The starting design is a nanobody modelled against a Regulator of ribonuclease activity B domain-containing protein, where it lies across several strands and reaches the neighbouring loops and helices.

Target sequence: MSKVIAALLDTSYQDTQLLISNDEKGDNFSEFRAVDFTLYAKTREKGELAAGFINDNNYGKATYEDVENNHRIKVVINMPTTQNILCSVSGLMTCLAALYDLQYDGWGCVLQTNE

Starting nanobody: EVQVVESGGGLVQPGGSLRLSCAASGFSFSEYIVWVGWYRQAPGNQHERVAIIFSRGSTNYPDSVKGRFTISRDNAKNTGYLQMNSLKSEDTAVYYCATLVSLGGGEDELYWGQGTQVTVSS

The two are predicted to dock like this:
Amino acid sequence: MSKVIAALLDTSYQDTQLLISNDEKGDNFSEFRAVDFTLYAKTREKGELAAGFINDNNYGKATYEDVENNHRIKVVINMPTTQNILCSVSGLMTCLAALYDLQYDGWGCVLQTNE
Amino acid sequence: EVQVVESGGGLVQPGGSLRLSCAASGFSFSEYIVWVGWYRQAPGNQHERVAIIFSRGSTNYPDSVKGRFTISRDNAKNTGYLQMNSLKSEDTAVYYCATLVSLGGGEDELYWGQGTQVTVSS
Repeated sequence: MSKVIAALLDTSYQDTQLLISNDEKGDNFSEFRAVDFTLYAKTREKGELAAGFINDNNYGKATYEDVENNHRIKVVINMPTTQNILCSVSGLMTCLAALYDLQYDGWGCVLQTNE
Repeated sequence: EVQVVESGGGLVQPGGSLRLSCAASGFSFSEYIVWVGWYRQAPGNQHERVAIIFSRGSTNYPDSVKGRFTISRDNAKNTGYLQMNSLKSEDTAVYYCATLVSLGGGEDELYWGQGTQVTVSS
């Protein structure tokens, strides 16, 4: 099994567990919200390159920042968190991490409840 | 609002162990910990990062502590831990917890504790 396929399977499992937790808290998955995807690079140069690639191809709004020597790429997308959409985008982040030798650290968002 | 408090420091003999805790509190419903890092500072020195753990569990350590220190986190308690084994006199320092917290909407903020003293002495 390729390392990328194994990473995608792990990402899908972790995404599903987070979605189950969000559902238990009453999140309405179909509502659009800002979803943050976080990746880390080993160097500033790689972090800026990966952020630029994401921006240039309109995969999301990517921002590079050095936070206490952690080279963070934050990708913000206004999207729903229905399982197929969320897992597809999170899978894209997993693949980009493999291509750019990044650490993909998952996603988070403000929950969208009916109150 | 968000507050970070370290505990577990103290005096220990060389070769001994300590477990530090980093308790974060005061979160709104939408806030969550992105990463927890432990830093240390001895008098006259700059802060040195000794451990970091990210939200999906990845960790990093400098060579000076690798194999001796282990960082972990309990997301249900919003608490990070640093297990320090095989302590040496050069590990003597004030240890600070740093917690990056997502505020939602693409914003986050870094919070520091006040520090806990670790002294390794015969």

Residues are numbered sequentially along each chain, not by an antibody scheme. All structures and binding outcomes here come from computation rather than experiment.

The binder's CDR2 loop gathers around target D105 and extends R56 toward target D10 and T11. CDR1 rests on target Y40, G108 and V110. CDR3 meets target D36 and E68 and sets D108 against target R72 and K74, while framework residues add contacts with target E68 and N70. Each trial makes one swap in the working design, the best binder so far, and is compared with it.

## Trial 1: F54->M

Binder F54, in CDR2, lies against target Y40, Q103 and D105. Can flexible methionine stand in for the aromatic ring?

Result: Predicted binding is essentially unchanged, and F54 stays. Methionine keeps the contacts with target Y40 and D105 but loses Q103, suggesting that another sizeable hydrophobic side chain can do much of the ring's job.

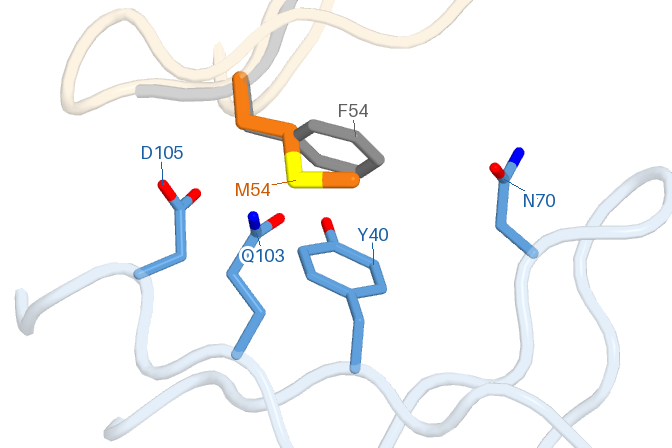
F54->M near target Y40, N70, Q103 and D105, with the old side chain gray, the new one orange and target residues blue. The close-ups each come from a single predicted structure, whose polar contacts are dashed; some don't hold up in repeat predictions, and the text doesn't count them.

## Trial 2: R56->F

In CDR2, binder R56 forms a salt bridge with target D10, hydrogen-bonds to T11 and lies along Y104, D105 and G106, its backbone also bonding to D105. What happens when a ring replaces the charge?

Result: The swap is predicted to diminish binding and is dropped. The model cannot place this variant reliably, so its contacts are unknown. A likely cause is that phenylalanine offers neither the salt bridge nor the side-chain hydrogen bond.

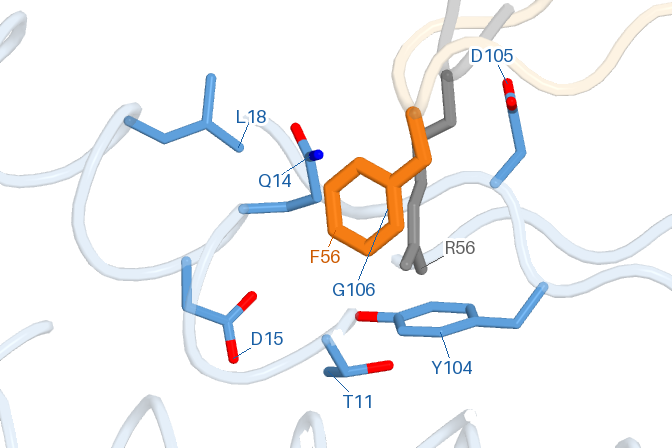
R56->F with target T11, Q14, D15, L18 and Y104 through G106.

## Trial 3: S58->L

Binder S58, also in CDR2, only grazes target Q103. Does the longer reach of leucine matter?

Result: The predicted effect is neutral, so serine remains. Leucine settles against target Q103, while binder R56 trades its hydrogen bond to target T11 for one to the backbone of Y104. The gains and the loss may cancel.

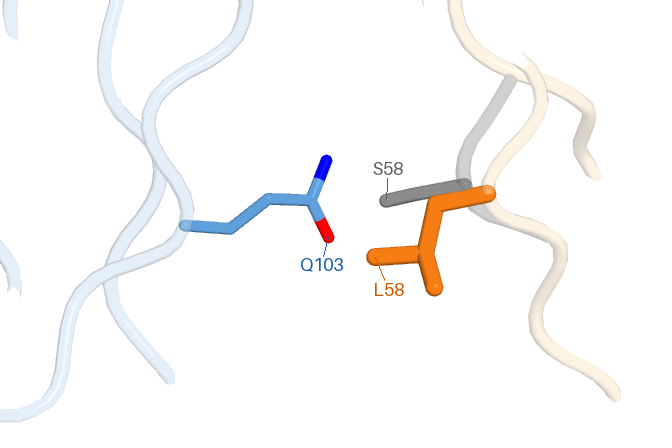
S58->L beside target Q103.

## Trial 4: V34->K

Binder V34, in CDR1, sits at the edge of contact with target Y40 and D105. What does a long, positive side chain do here?

Result: The two designs perform alike in silico, and valine stays. Lysine forms a salt bridge with target D36 and a hydrogen bond to T38, but the backbone of binder G106 lets go of that same aspartate. One interaction may simply replace another.

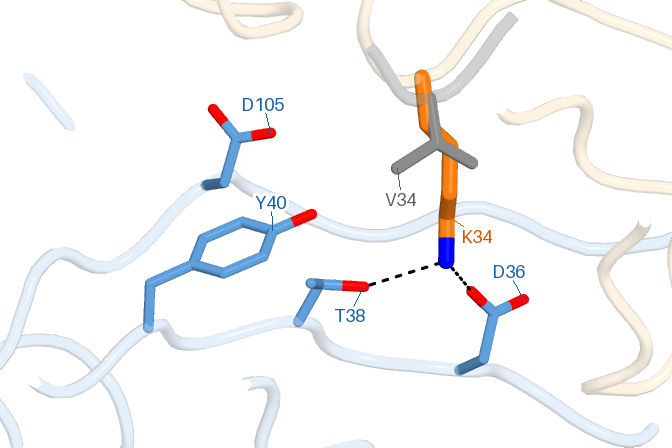
V34->K among target D36, T38, Y40 and D105.

## Trial 5: F29->W

In CDR1, binder F29 brushes target L111. How does a larger ring fare?

Result: Predicted binding stays about level, and the swap is set aside. Tryptophan finds no lasting contact with the target, and the backbone bond from binder G106 to target D36 is lost. The position appears peripheral.

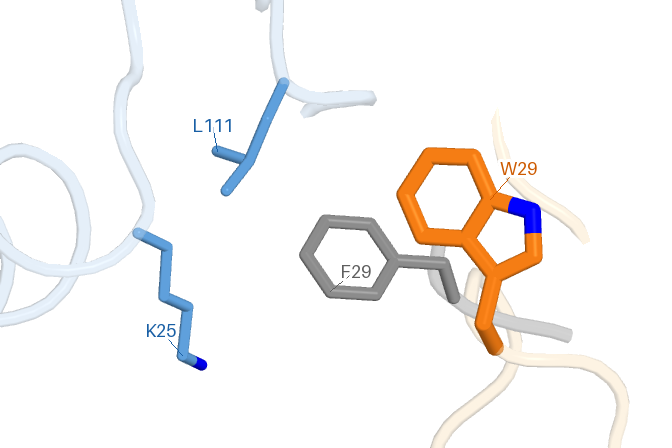
F29->W with target K25 and L111.

## Trial 6: S30->V

Binder S30, in CDR1, rests on target V110. Does it matter if this hydrophobic residue meets another valine instead?

Result: The swap is predicted to leave binding as it was, so S30 remains. Valine touches the same target residue and nothing new, which suggests that this contact is indifferent to the choice between them.

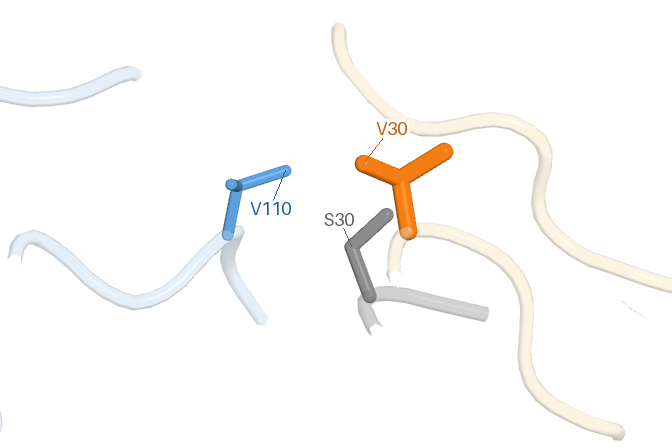
S30->V next to target V110.

## Trial 7: V34->I

Binder V34 makes only glancing contact with target Y40 and D105. What does one more carbon change?

Result: Predicted binding is unchanged, and valine is retained. Isoleucine still scarcely reaches either residue. Binder W35 gains contact with target V67, while hydrogen bonds to target T11 and D36 drop out, with no evident net effect.

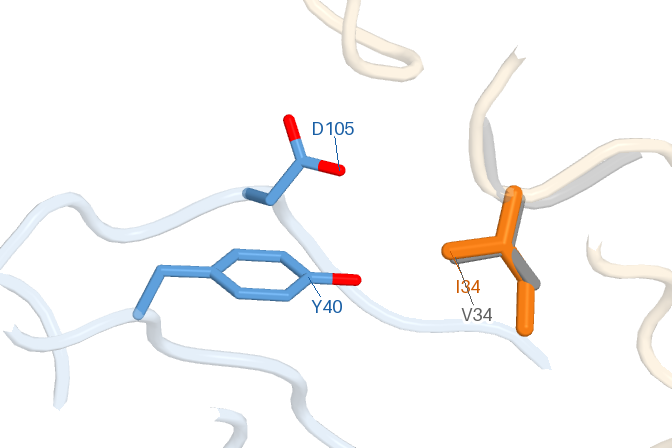
V34->I near target Y40 and D105.

## Trial 8: E107->Q

Binder E107, in CDR3, lightly touches target K74. What follows from removing its charge while keeping its size?

Result: The swap is predicted to boost binding, and Q107 joins the working design. Glutamine only skims target D36 and K74, so the contacts do not explain the gain. One possibility is less repulsion from the acidic target D36.

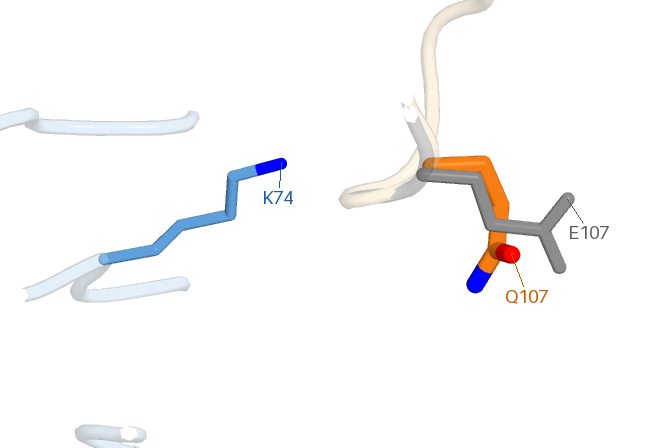
E107->Q beside target K74.

## Trial 9: S55->N

In CDR2, binder S55 hydrogen-bonds to both the side chain and the backbone of target D105. How does an amide compare with its hydroxyl?

Result: Asparagine outperforms serine in silico and is carried forward. It loses the bond between side chains but keeps those involving a backbone. Elsewhere, binder W35 gains a hydrogen bond to target Y40 and binder L100 meets target V67, as binder S30 and Y32 leave target V110 and G108. The benefit may come from this shift in seating.

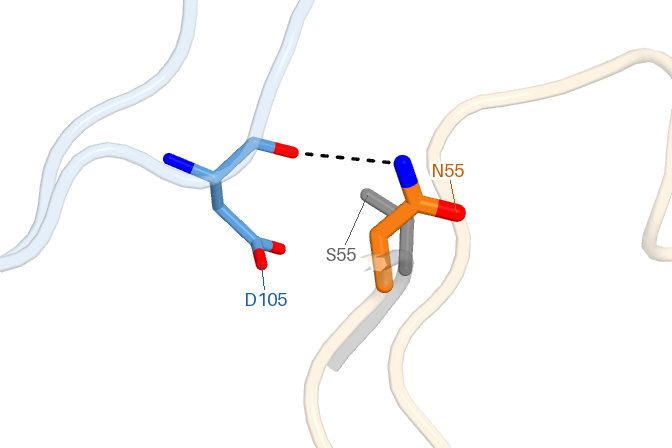
S55->N with target D105.

## Trial 10: G104->D

Binder G104, in CDR3, is just within reach of target D36 and V110. What happens when it acquires an acidic side chain?

Result: The swap is predicted to destabilize the complex severely, so glycine stays. Aspartate does lie against target V110. However, a side chain may restrict a loop shape that glycine allows, and a negative charge near target D36 could add repulsion.

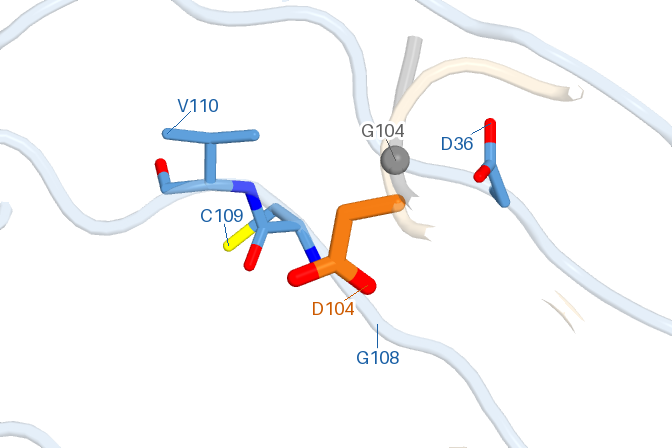
G104->D among target D36, G108, C109 and V110.

## Trial 11: L103->S

Next door, binder L103 has only a faint contact with target V110. Can small, polar serine take its place?

Result: Predicted binding is reduced, and leucine is kept. Serine's contact is just as faint, but the binder's W35 bond and L100 contact from trial 9 vanish, and its earlier CDR1 contacts return. Leucine may act indirectly by supporting the shape of CDR3.

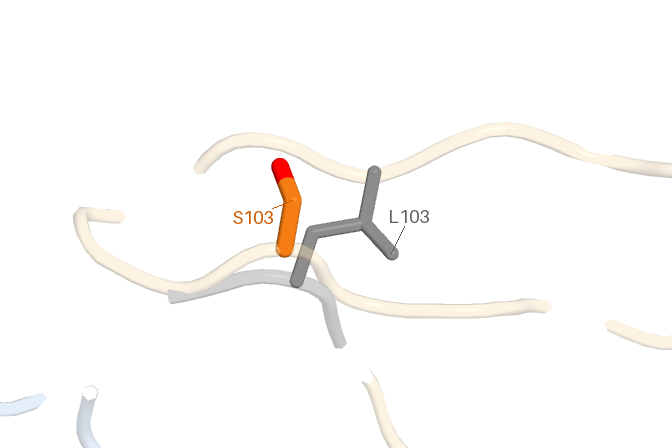
L103->S, with no target residue close enough to be drawn.

## Trial 12: G104->R

Binder G104 still sits lightly by target D36 and V110. How does a positive side chain behave there?

Result: The predicted effect is negative, though less so than with aspartate, and G104 remains. Arginine leans on target V110 without forming a salt bridge to D36. Since both charges lose ground, glycine's small size or backbone freedom is probably what counts.

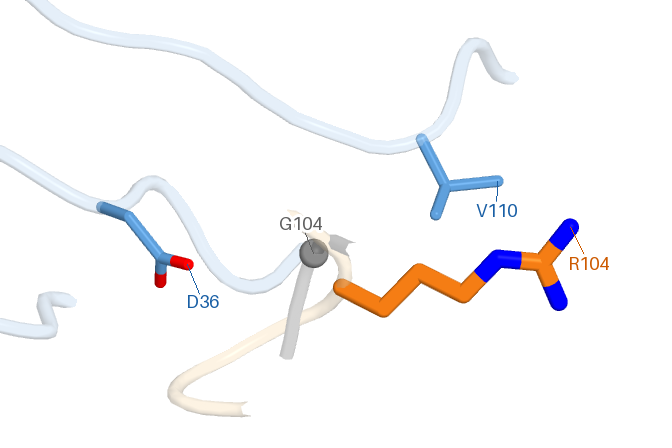
G104->R near target D36 and V110.

## Trial 13: R56->P

In the working design, binder R56 pairs with target D10, bonds to T11 and touches Q14 and D105, with a backbone hydrogen bond to the latter. What does rigid proline do to this part of CDR2?

Result: Proline is predicted to diminish binding sharply and is discarded. No dependable placement emerges. Like phenylalanine, it lacks arginine's charge and donors. It also has no backbone NH and constrains the loop, which may account for the larger loss.

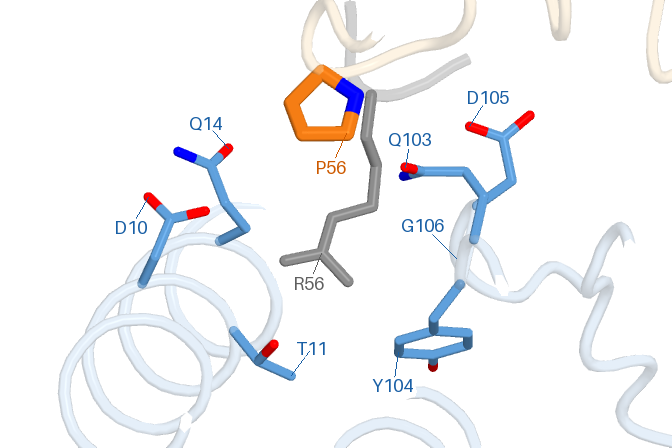
R56->P with target D10, T11, Q14 and Q103 through G106.

## Trial 14: E31->Q

Binder E31, in CDR1, now forms a salt bridge with target K25. What is the effect of making it neutral?

Result: Predicted binding is about the same, so E31 stays. Glutamine gives up the salt bridge and merely brushes target K25, C109 and L111. The pair seems to contribute little, perhaps because water competes for both charges.

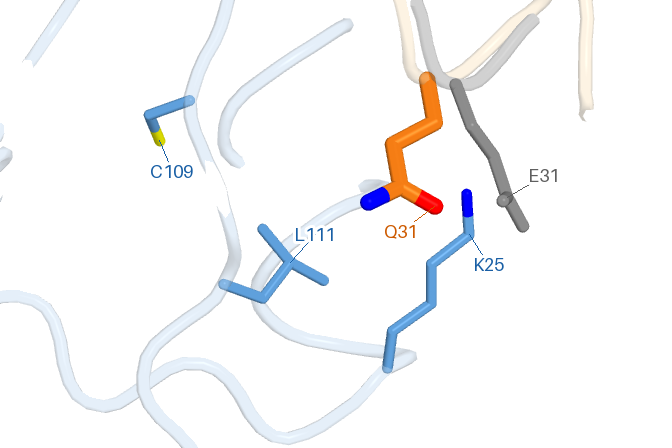
E31->Q near target K25, C109 and L111.

## Trial 15: D108->P

In CDR3, binder D108 forms salt bridges with target R72 and K74. What comes of exchanging that charge for a stiffer backbone?

Result: The variant underperforms badly in silico, and aspartate is retained. Proline hardly reaches target E65, R72 and K74, and hydrogen bonds to target D36, Y40 and the E68 backbone disappear. Lost charge pairing and a distorted loop could both contribute, and this swap cannot separate them.

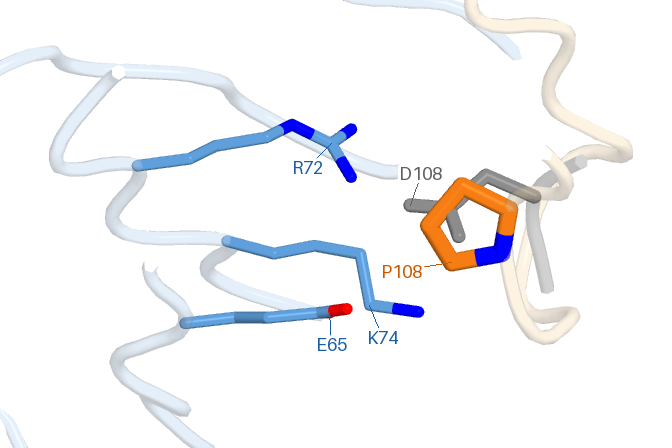
D108->P beside target E65, R72 and K74.

## Trial 16: F54->N

Binder F54 currently rests on target Y40 and Q103. Does a smaller, polar residue suit these partly polar neighbours?

Result: The swap is predicted to destabilize the complex and is not kept. Asparagine touches target Y40 and D105, but binder N55 loses its bond to the target D105 backbone, and binder R56 its salt bridge with target D10. As methionine is tolerated in trial 1, hydrophobic bulk probably helps position CDR2.

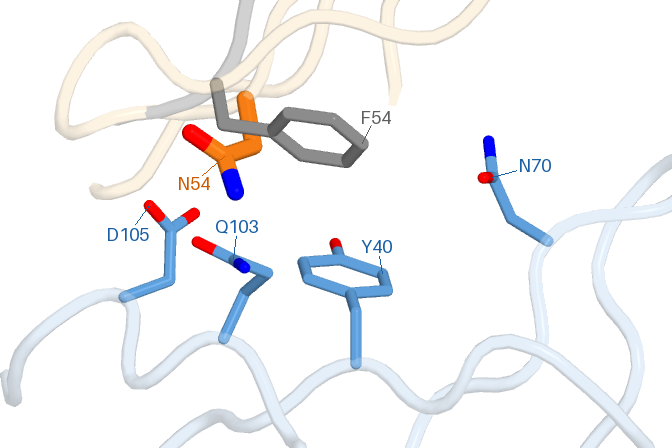
F54->N among target Y40, N70, Q103 and D105.

## Trial 17: L110->T

Binder L110, in CDR3, lies against target E68. How does shorter, hydroxyl-bearing threonine fare beside a glutamate?

Result: Predicted binding is greatly reduced, so leucine stays. Threonine only grazes target V67 and E68. Binder framework residues Y39 and H47 lose interactions with target E68, and binder W35 loses its bond to target Y40. Leucine may cover the glutamate's carbon chain and hold it in place for the framework.

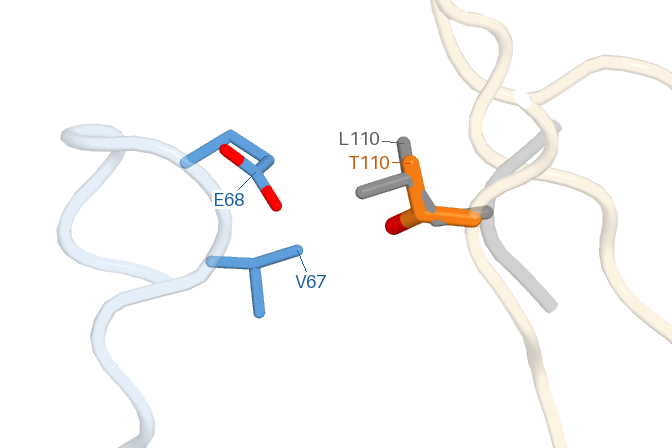
L110->T with target V67 and E68.

## Trial 18: I33->N

In CDR1, binder I33 sits against target W107. What happens when a polar amide replaces this hydrophobic side chain?

Result: Predicted binding is improved, and N33 enters the working design. It hydrogen-bonds to the backbone of target D105, a role that binder N55 gives up. Binder S58 also meets target Q103, and the backbone of binder G105 bonds to target D36. Together these plausibly outweigh the lost contacts.

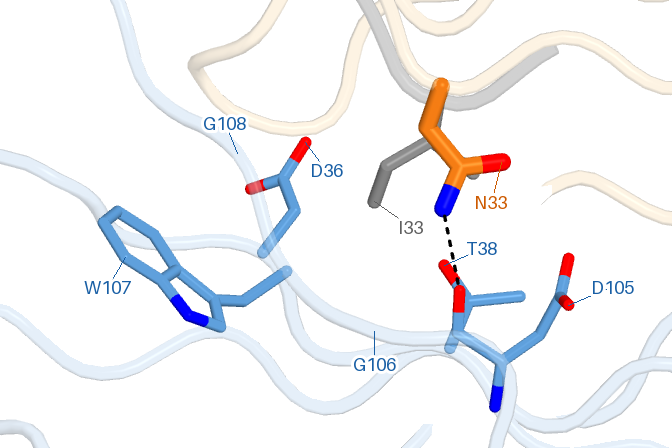
I33->N near target D36, T38 and D105 through G108.

## The final design

The best design combines I33->N/S55->N/E107->Q and far outperforms the starting nanobody in silico, with a confidently modelled interface.

Final nanobody: EVQVVESGGGLVQPGGSLRLSCAASGFSFSEYNVWVGWYRQAPGNQHERVAIIFNRGSTNYPDSVKGRFTISRDNAKNTGYLQMNSLKSEDTAVYYCATLVSLGGGQDELYWGQGTQVTVSS

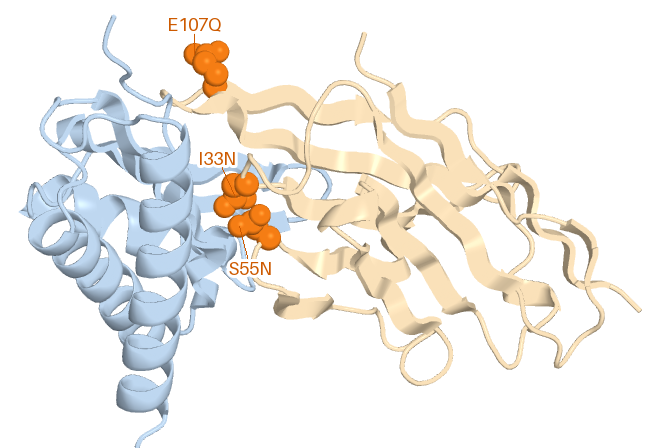
The whole final complex, with the target pale blue, the binder pale orange and side chains that differ from the start as orange spheres.

## What this target wants

The predictions favor two charged anchors on the binder: arginine at 56, facing target D10 and T11, and aspartate at 108, facing target R72 and K74. They also favor hydrophobic bulk at binder position 54, where phenylalanine or methionine lies on target Y40, and leucine at 110, against target E68.

Neutral amides suit three binder positions. Asparagines at 33 and 55 sit in the hydrogen-bond network around target D105, and glutamine is preferred to glutamate at 107, near target D36. CDR3 does best with L103 and G104 intact, probably for the sake of its shape. The swaps tried at binder positions 29, 30, 31, 34 and 58 make little predicted difference, even when they add or remove a salt bridge.

The predictions argue against proline at either anchor, phenylalanine at binder position 56, a charged side chain at 104, and small polar replacements at 54, 103 or 110.